Side-chain replacements in a minibinder against a Herbaspirillum DUF1488 protein

The target is a DUF1488 domain-containing protein from Herbaspirillum.

Target sequence: MDIEVMGQYEIVLEAFSNLSNTGWMPFVTIYRGRSSSRRSICVVQRQRVETNLPAHSREQAIEAARAFAAQRIGNGRL

Starting binder sequence: NNASLFEIAEYIIEGIDEVDELIASYSDKELKELRKELRDEERALKKLQKELEEEDLSAKEEREVLKEIHRIKAKAQKIVRKIEKRLAQ

In silico complex, binder last:
């Protein structure tokens, strides 16, 4: 689980492997505000990031989740 | 949320089914016992999936379900390693 700051948001990036550790599912959660704050609001509930190709490593899955979060935040819809 | 937990459990179930299919034709007694153990773990995951469909869970309850999924995955991985060892003999 990786927690990163993007502007006013904090993002939680997760990757869950299959039984054989040959594939990894990326997940993202986005909070507006600091996660330690009582004013932090979950604006994107934990969800699977859809990818065209399966992630073959944890790092690849985390990068896919980060890219998704950056796109969602950059679109300004949160 | 419940949908993401359901998907994580399904990912593990799919792996169990793949191993089960690979060894389904073996008559070896030890492999048959390991298949039974693996199916028990699959049943535990399917029970969690049913609970996720039928109940609204608190954040604490969701964390406990995720911990249980991780425990089941670890047990299934140990069983798969035993299967691999037996097949190598």
């Amino acid at each position: 689980m990786d927690i990163e700051v993007m502007g006013q948001y904090e993002i939680v990036l997760e990757a869950f492997s299959n039984l054989s550790n040959t594939g990894w599912m990326p997940f993202v959660t986005i909070y507006r505000g600091r996660s330690s704050s009582r004013r932090s609001i979950c604006v994107v509930q934990r969800q699977r990031v859809e990818t065209n190709l399966p992630a073959h490593s944890r790092e690849q899955a985390i990068e896919a989740a980060r890219a998704f979060a950056a796109q969602r935040i950059g679109n300004g819809r949160l | 949320n419940n949908a993401s937990l359901f998907e994580i459990a399904e990912y593990i179930i799919e792996g169990i089914d793949e191993v089960d299919e690979l060894i389904a034709s073996y008559s070896d007694k030890e492999l048959k016992e390991l298949r039974k153990e693996l199916r028990d773990e699959e049943r535990a995951l399917k029970k969690l999936q049913k609970e996720l469909e039928e109940e609204d869970l608190s954040a604490k309850e969701e964390r406990e379900v995720l911990k249980e999924i991780h425990r089941i995955k670890a047990k299934a991985q140990k069983i798969v390693r035993k299967i691999e060892k037996r097949l190598a003999q």

None of these binders has been made or tested, and every structure and binding effect described is a computed prediction.

The first trial is L5F, with the starting design as the incumbent. Leu5, in the binder's first helix, only grazes target Arg46. Binding-wise, the L5F variant is predicted to be impaired. The phenylalanine does pack against Arg46, so the new contact does not explain the result. Added contact is no guarantee of a better design.

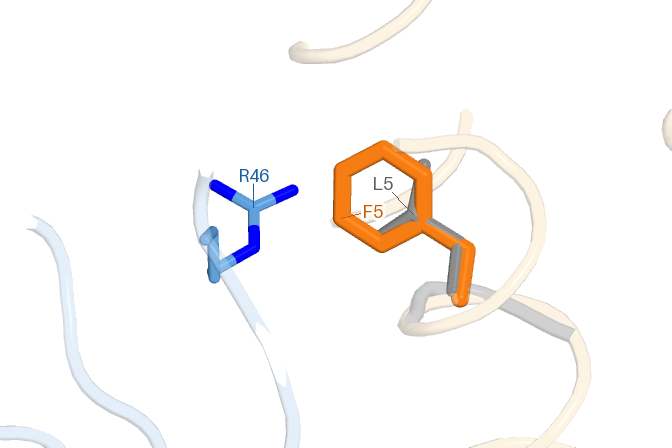
L5F beside target Arg46, with the old side chain in gray, the new one in orange and the target in blue. Dashes in these pictures mark polar contacts in a single prediction; a bond that most other predictions lack is treated as absent in the text.

The next trial is I8L. Binder Ile8, also in the first helix, rests against target Phe16 and Phe27. If we introduce I8L, we can expect looser binding. Leucine keeps both aromatic partners, and binder Ile69 gains contact with Phe16, but binder Asn1 loses its hydrogen bond to the backbone of target Arg46. Leucine and isoleucine differ only in where they branch, so shape is a likelier cause than hydrophobicity.

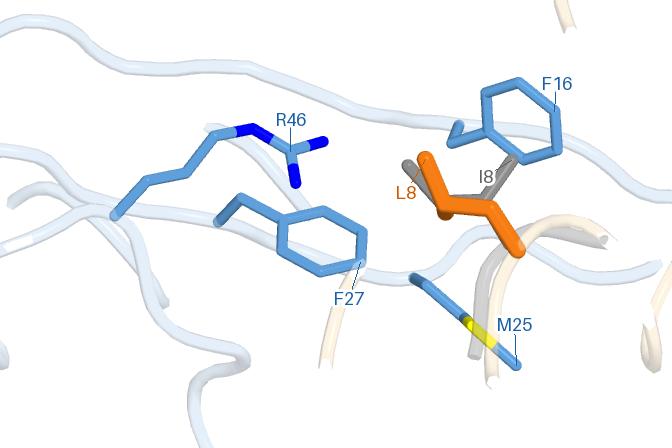
I8L with target Phe16, Met25, Phe27 and Arg46.

In E7Y, the residue replaced is binder Glu7, which lies against target Arg48 from the first helix. Against the target, the variant is predicted to perform worse than the incumbent. Tyrosine touches Arg48 and reaches target Met25, and binder Ala76 meets target Leu19, while the Asn1 hydrogen bond is lost. The extra packing may not repay putting a bulky ring where an acid complemented the arginine.

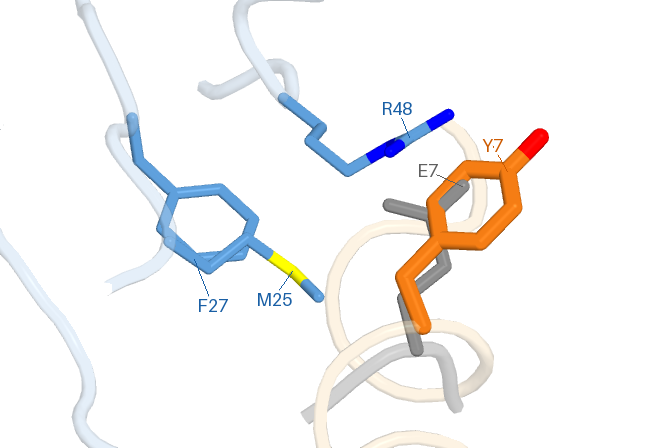
E7Y with target Met25, Phe27 and Arg48.

E7K reverses the charge of that same glutamate beside target Arg48. In the prediction, this replacement seems to hurt binding. Lysine still packs against Arg48, but it brings one positive charge next to another, and repulsion is a reasonable inference.

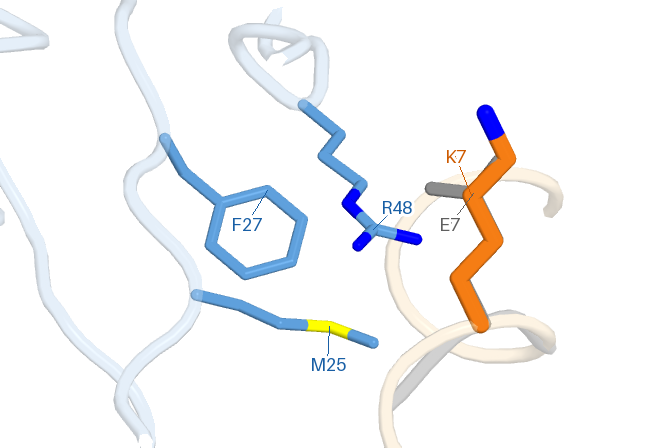
E7K with target Met25, Phe27 and Arg48.

K73W moves to the third helix, where binder Lys73 hydrogen-bonds to both the side chain and the backbone of target Ser17. K73W appears, in the model, to impair binding. Tryptophan keeps the backbone bond and packs on target Phe16, Ser17 and Trp24, while binder Ile16 and Ala76 settle against target Leu19. However, the bond to the serine side chain goes, as does the one from binder Gln77 to the Leu19 backbone. These polar links may be worth more than the added hydrophobic surface.

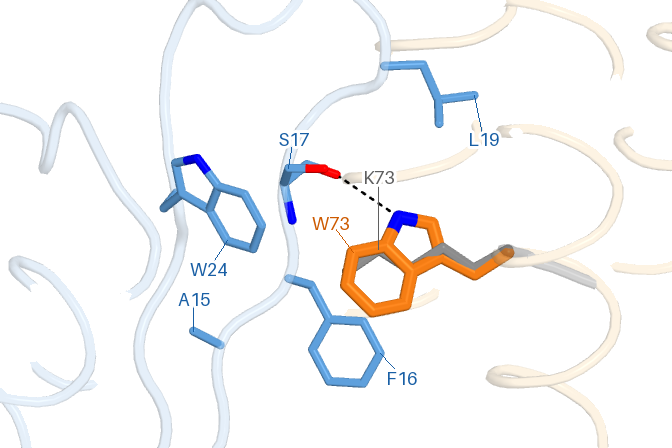
K73W, with the old binder laid onto the new pose, and target Ala15, Phe16, Ser17, Leu19 and Trp24.

E7W puts the largest side chain in place of binder Glu7, the neighbor of target Arg48. The predicted binding of this variant is impaired. Despite its size, tryptophan only brushes Arg48 and Met25. As with tyrosine, a ring seems a poor substitute for the flexible acid.

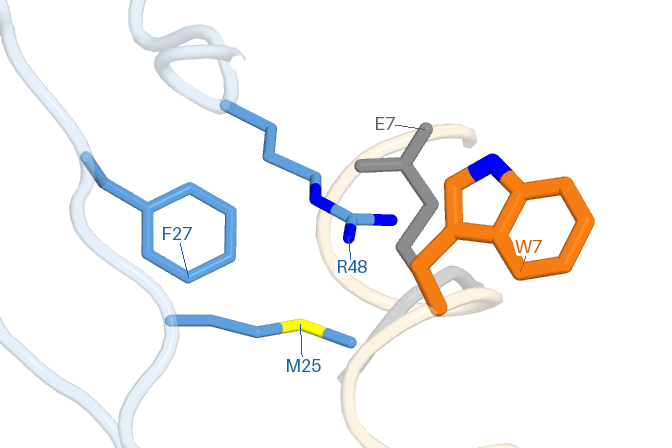
E7W with target Met25, Phe27 and Arg48.

S4A removes a hydroxyl near the start of the first helix. Binder Ser4 packs against target Phe27 and Arg46 and hydrogen-bonds to the arginine. If we introduce S4A, the model gives tighter binding. Alanine retains the packing without that hydrogen bond, and the Asn1 bond also goes, but binder Glu7 now forms a salt bridge with target Arg48. Alanine favors a helix and suits an aromatic neighbor, which may help seat this end of the binder. Losing the Asn1 bond is evidently tolerable, so it is a weak explanation for the earlier setbacks. The S4A design becomes the incumbent.

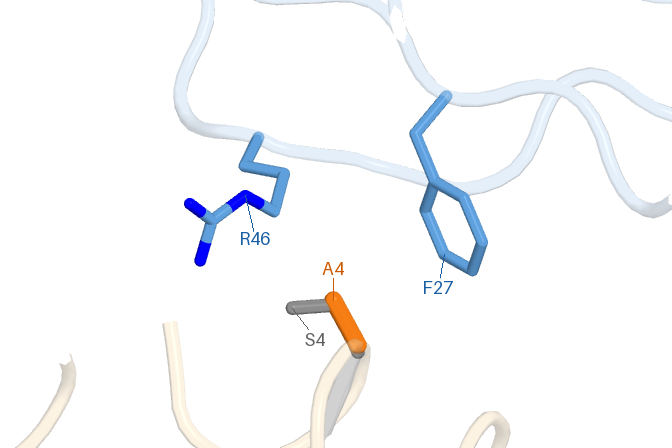
S4A with target Phe27 and Arg46.

On this background comes I16R. Binder Ile16, farther along the first helix, makes only glancing contact with target Leu19. Against the target, the variant is computed to do worse than the incumbent. Arginine is just as marginal a partner for Leu19, and binder Ala76 gains contact with that leucine. The contacts offer no clear cause, though a charged group is an unnatural match for a leucine.

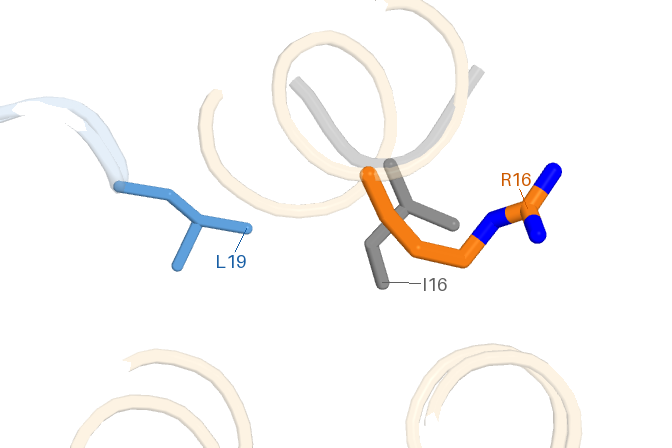
I16R beside target Leu19.

I8A shortens binder Ile8, which packs against target Phe16 and Phe27. This replacement seems to hurt predicted binding. Alanine touches Phe16 but no longer reaches Phe27, and binder Tyr11 loses its own contact with Phe16. Position 8 probably needs enough length to span both rings.

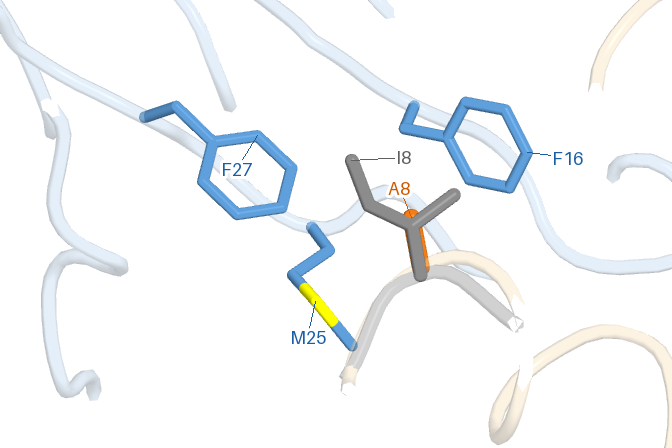
I8A with target Phe16, Met25 and Phe27.

Q77M concerns the third helix, where binder Gln77 packs on target Leu19 and hydrogen-bonds to its backbone. Q77M appears to weaken the modelled binding. Methionine merely skims target Leu19 and Asn21, and binder Tyr11 loses its packing on target Trp24. Methionine is about as long as glutamine but lacks the amide, which likely holds this helix to the target loop.

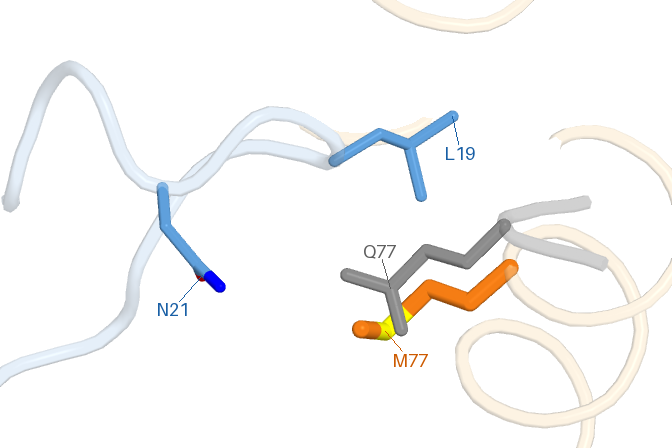
Q77M with target Leu19 and Asn21.

E7L replaces binder Glu7, which in the incumbent both packs on target Arg48 and forms a salt bridge with it. Binding-wise, the E7L variant is predicted to be about unchanged. Leucine gives up the salt bridge and keeps the packing. The negative charge is therefore dispensable, perhaps because a medium-sized aliphatic group against the arginine's hydrocarbon stem compensates. The incumbent keeps Glu7.

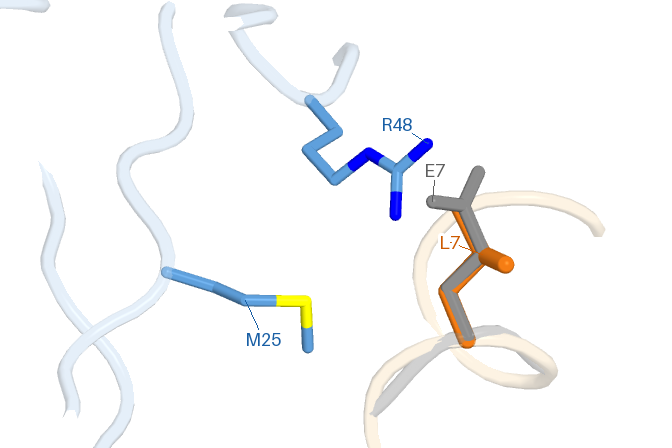
E7L with target Met25 and Arg48.

E7G removes that side chain altogether, along with the means of packing and pairing with target Arg48. If we introduce E7G, we can expect much looser binding. Glycine loses Arg48 and comes only faintly into contact with target Met25. Set beside leucine, this suggests that covering Arg48 matters, although glycine may also destabilize the helix.

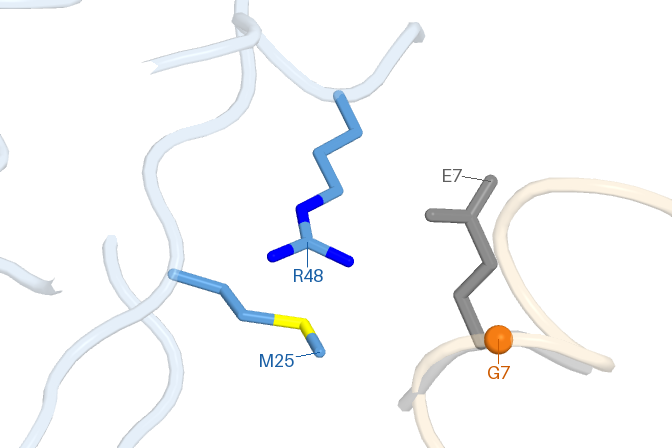
E7G with target Met25 and Arg48.

Y11Q alters a widely connected residue of the first helix. Binder Tyr11 packs on target Phe16, Ser17, Asn18, Gly23, Trp24 and Met25, and hydrogen-bonds to the backbone of Gly23 and Trp24. Against the target, the variant is predicted to fall below the incumbent. Glutamine retains only the Met25 contact. It can form hydrogen bonds in principle, but it apparently lacks the reach and flat surface with which tyrosine fills this site.

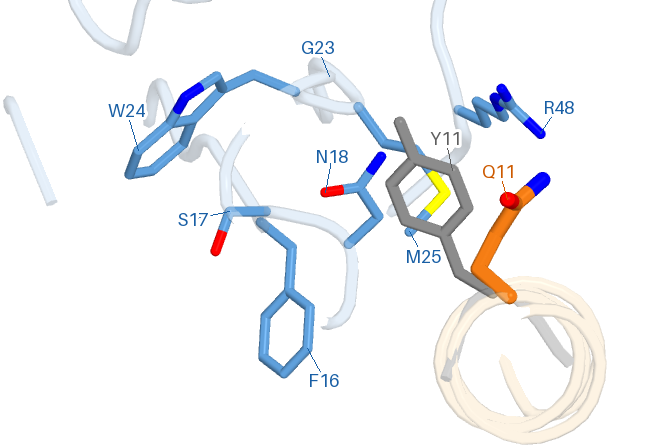
Y11Q with target Phe16, Ser17, Asn18, Gly23, Trp24, Met25 and Arg48.

I8N puts a polar amide in place of binder Ile8, against target Phe16 and Phe27. In the prediction, this replacement seems to help binding. Asparagine keeps both rings as partners and adds a hydrogen bond to target Arg46. Binder Leu66 also comes to pack on Arg46, while Tyr11 loses its packing and hydrogen bond with target Trp24. The likely advantage is that asparagine spans the rings, as alanine cannot, and bonds to the arginine, as leucine and isoleucine cannot. S4A/I8N becomes the incumbent.

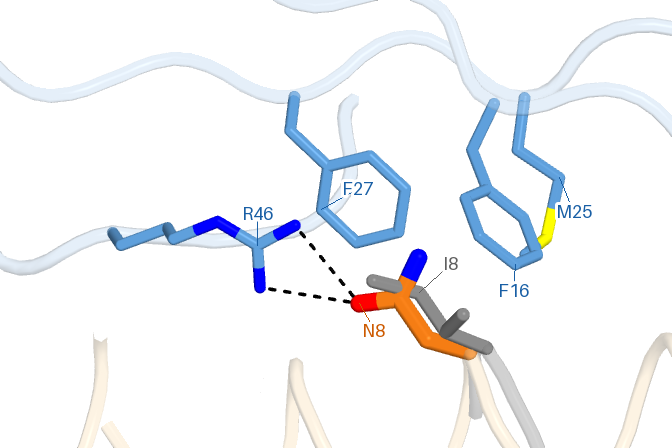
I8N with target Phe16, Met25, Phe27 and Arg46.

D40S lies in the second helix, where binder Asp40 has no lasting contact with the target. D40S appears to have essentially no effect on predicted binding. Serine makes no steady contact either, as befits a position away from the interface. The incumbent keeps Asp40.

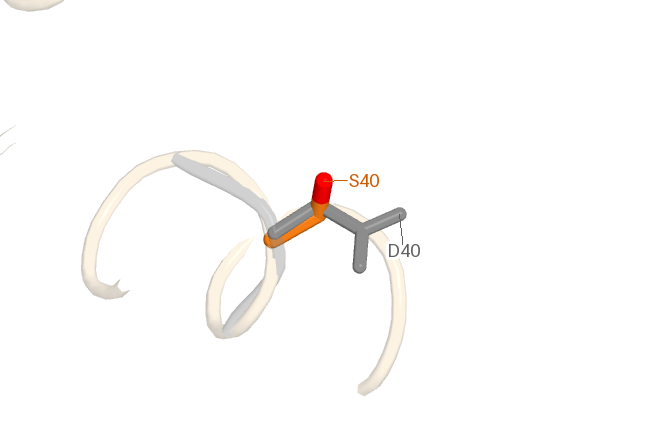
D40S, with no target residue near enough to be drawn.

I12N exchanges another first-helix isoleucine for asparagine. Binder Ile12 packs on target Phe16, Asn18 and Leu19. The predicted binding of this variant is severely impaired. The model finds no reliable placement for the binder, so no new contacts can be described. Plausibly, the amide lands in a hydrophobic patch without a partner like the Arg46 available to position 8. The same replacement can have opposite effects one helical turn apart.

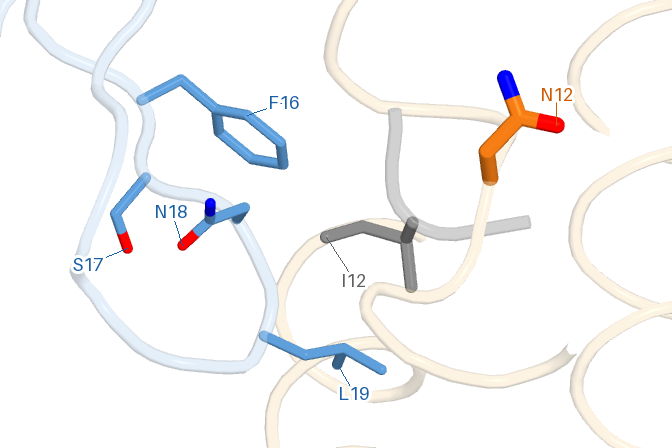
I12N, with the variant laid onto the earlier design's pose, and target Phe16, Ser17, Asn18 and Leu19.

L5K returns to binder Leu5 and its light contact with target Arg46. If we introduce L5K, the model gives looser binding. Lysine touches the arginine just as lightly. Like charges could contribute, but neutral phenylalanine was also unfavorable here, so charge cannot be the whole account.

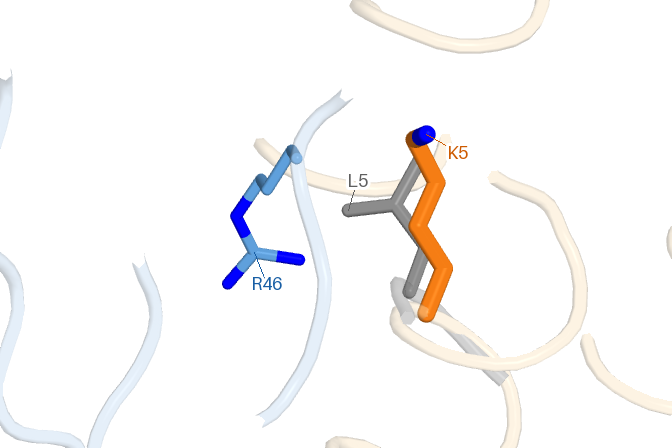
L5K beside target Arg46.

L5Q tries a neutral polar side chain in place of the same leucine, at the fringe of target Arg46. Against the target, the variant is predicted to perform far worse than the incumbent. Glutamine still only grazes Arg46, and binder Ala76 gains contact with target Leu19, neither of which explains so large a drop. Since aromatic, charged and polar replacements all lose ground, Leu5 may serve the binder's own packing.

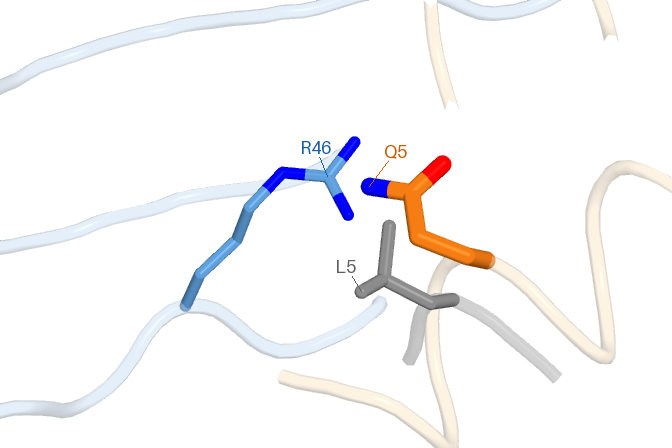
L5Q beside target Arg46.

The best design overall is S4A/I8N. Its predicted binding is far better than that of the starting design, and its interface is modelled with confidence.

Final binder sequence: NNAALFENAEYIIEGIDEVDELIASYSDKELKELRKELRDEERALKKLQKELEEEDLSAKEEREVLKEIHRIKAKAQKIVRKIEKRLAQ

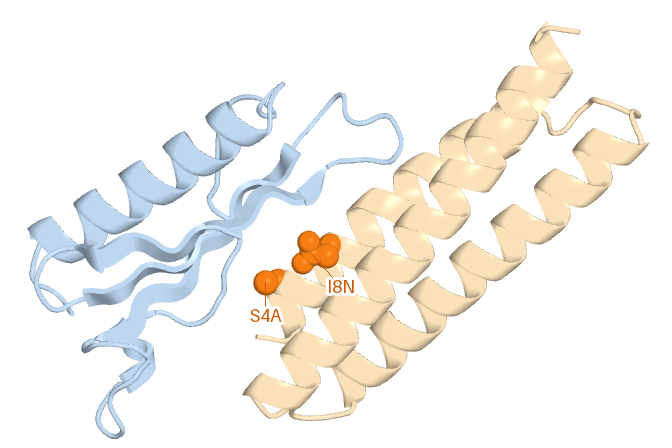
The whole final complex, with the target in pale blue, the binder in pale orange and the side chains that differ from the start as orange spheres.

The predictions favor a binder whose first helix carries most of the interface. Position 4 does better with alanine than serine against target Phe27, Arg46 and Gln47. Position 7 needs a medium-sized side chain on target Arg48, either glutamate or leucine. Position 8 does best with asparagine, which touches target Phe16 and Phe27 while hydrogen-bonding to Arg46. Position 11 favors tyrosine, spread from target Phe16 to Met25 and bonded to the Gly23 backbone, and position 12 favors hydrophobic isoleucine against target Phe16, Asn18 and Leu19.

From the third helix, the predictions favor hydrogen bonds, with Lys73 to target Ser17 and Gln77 to the backbone of target Leu19. Binder Ile69 and His70 pack on target Phe16 and binder Leu66 on target Arg46, although these positions were never varied.

The changes to avoid, by these predictions, are glycine, lysine or large rings at position 7, alanine or leucine at 8, glutamine at 11, asparagine at 12, and hydrophobic substitutes for the polar residues at 73 and 77. Binder Leu5 and Ile16 are also best kept, even though they hardly meet the target.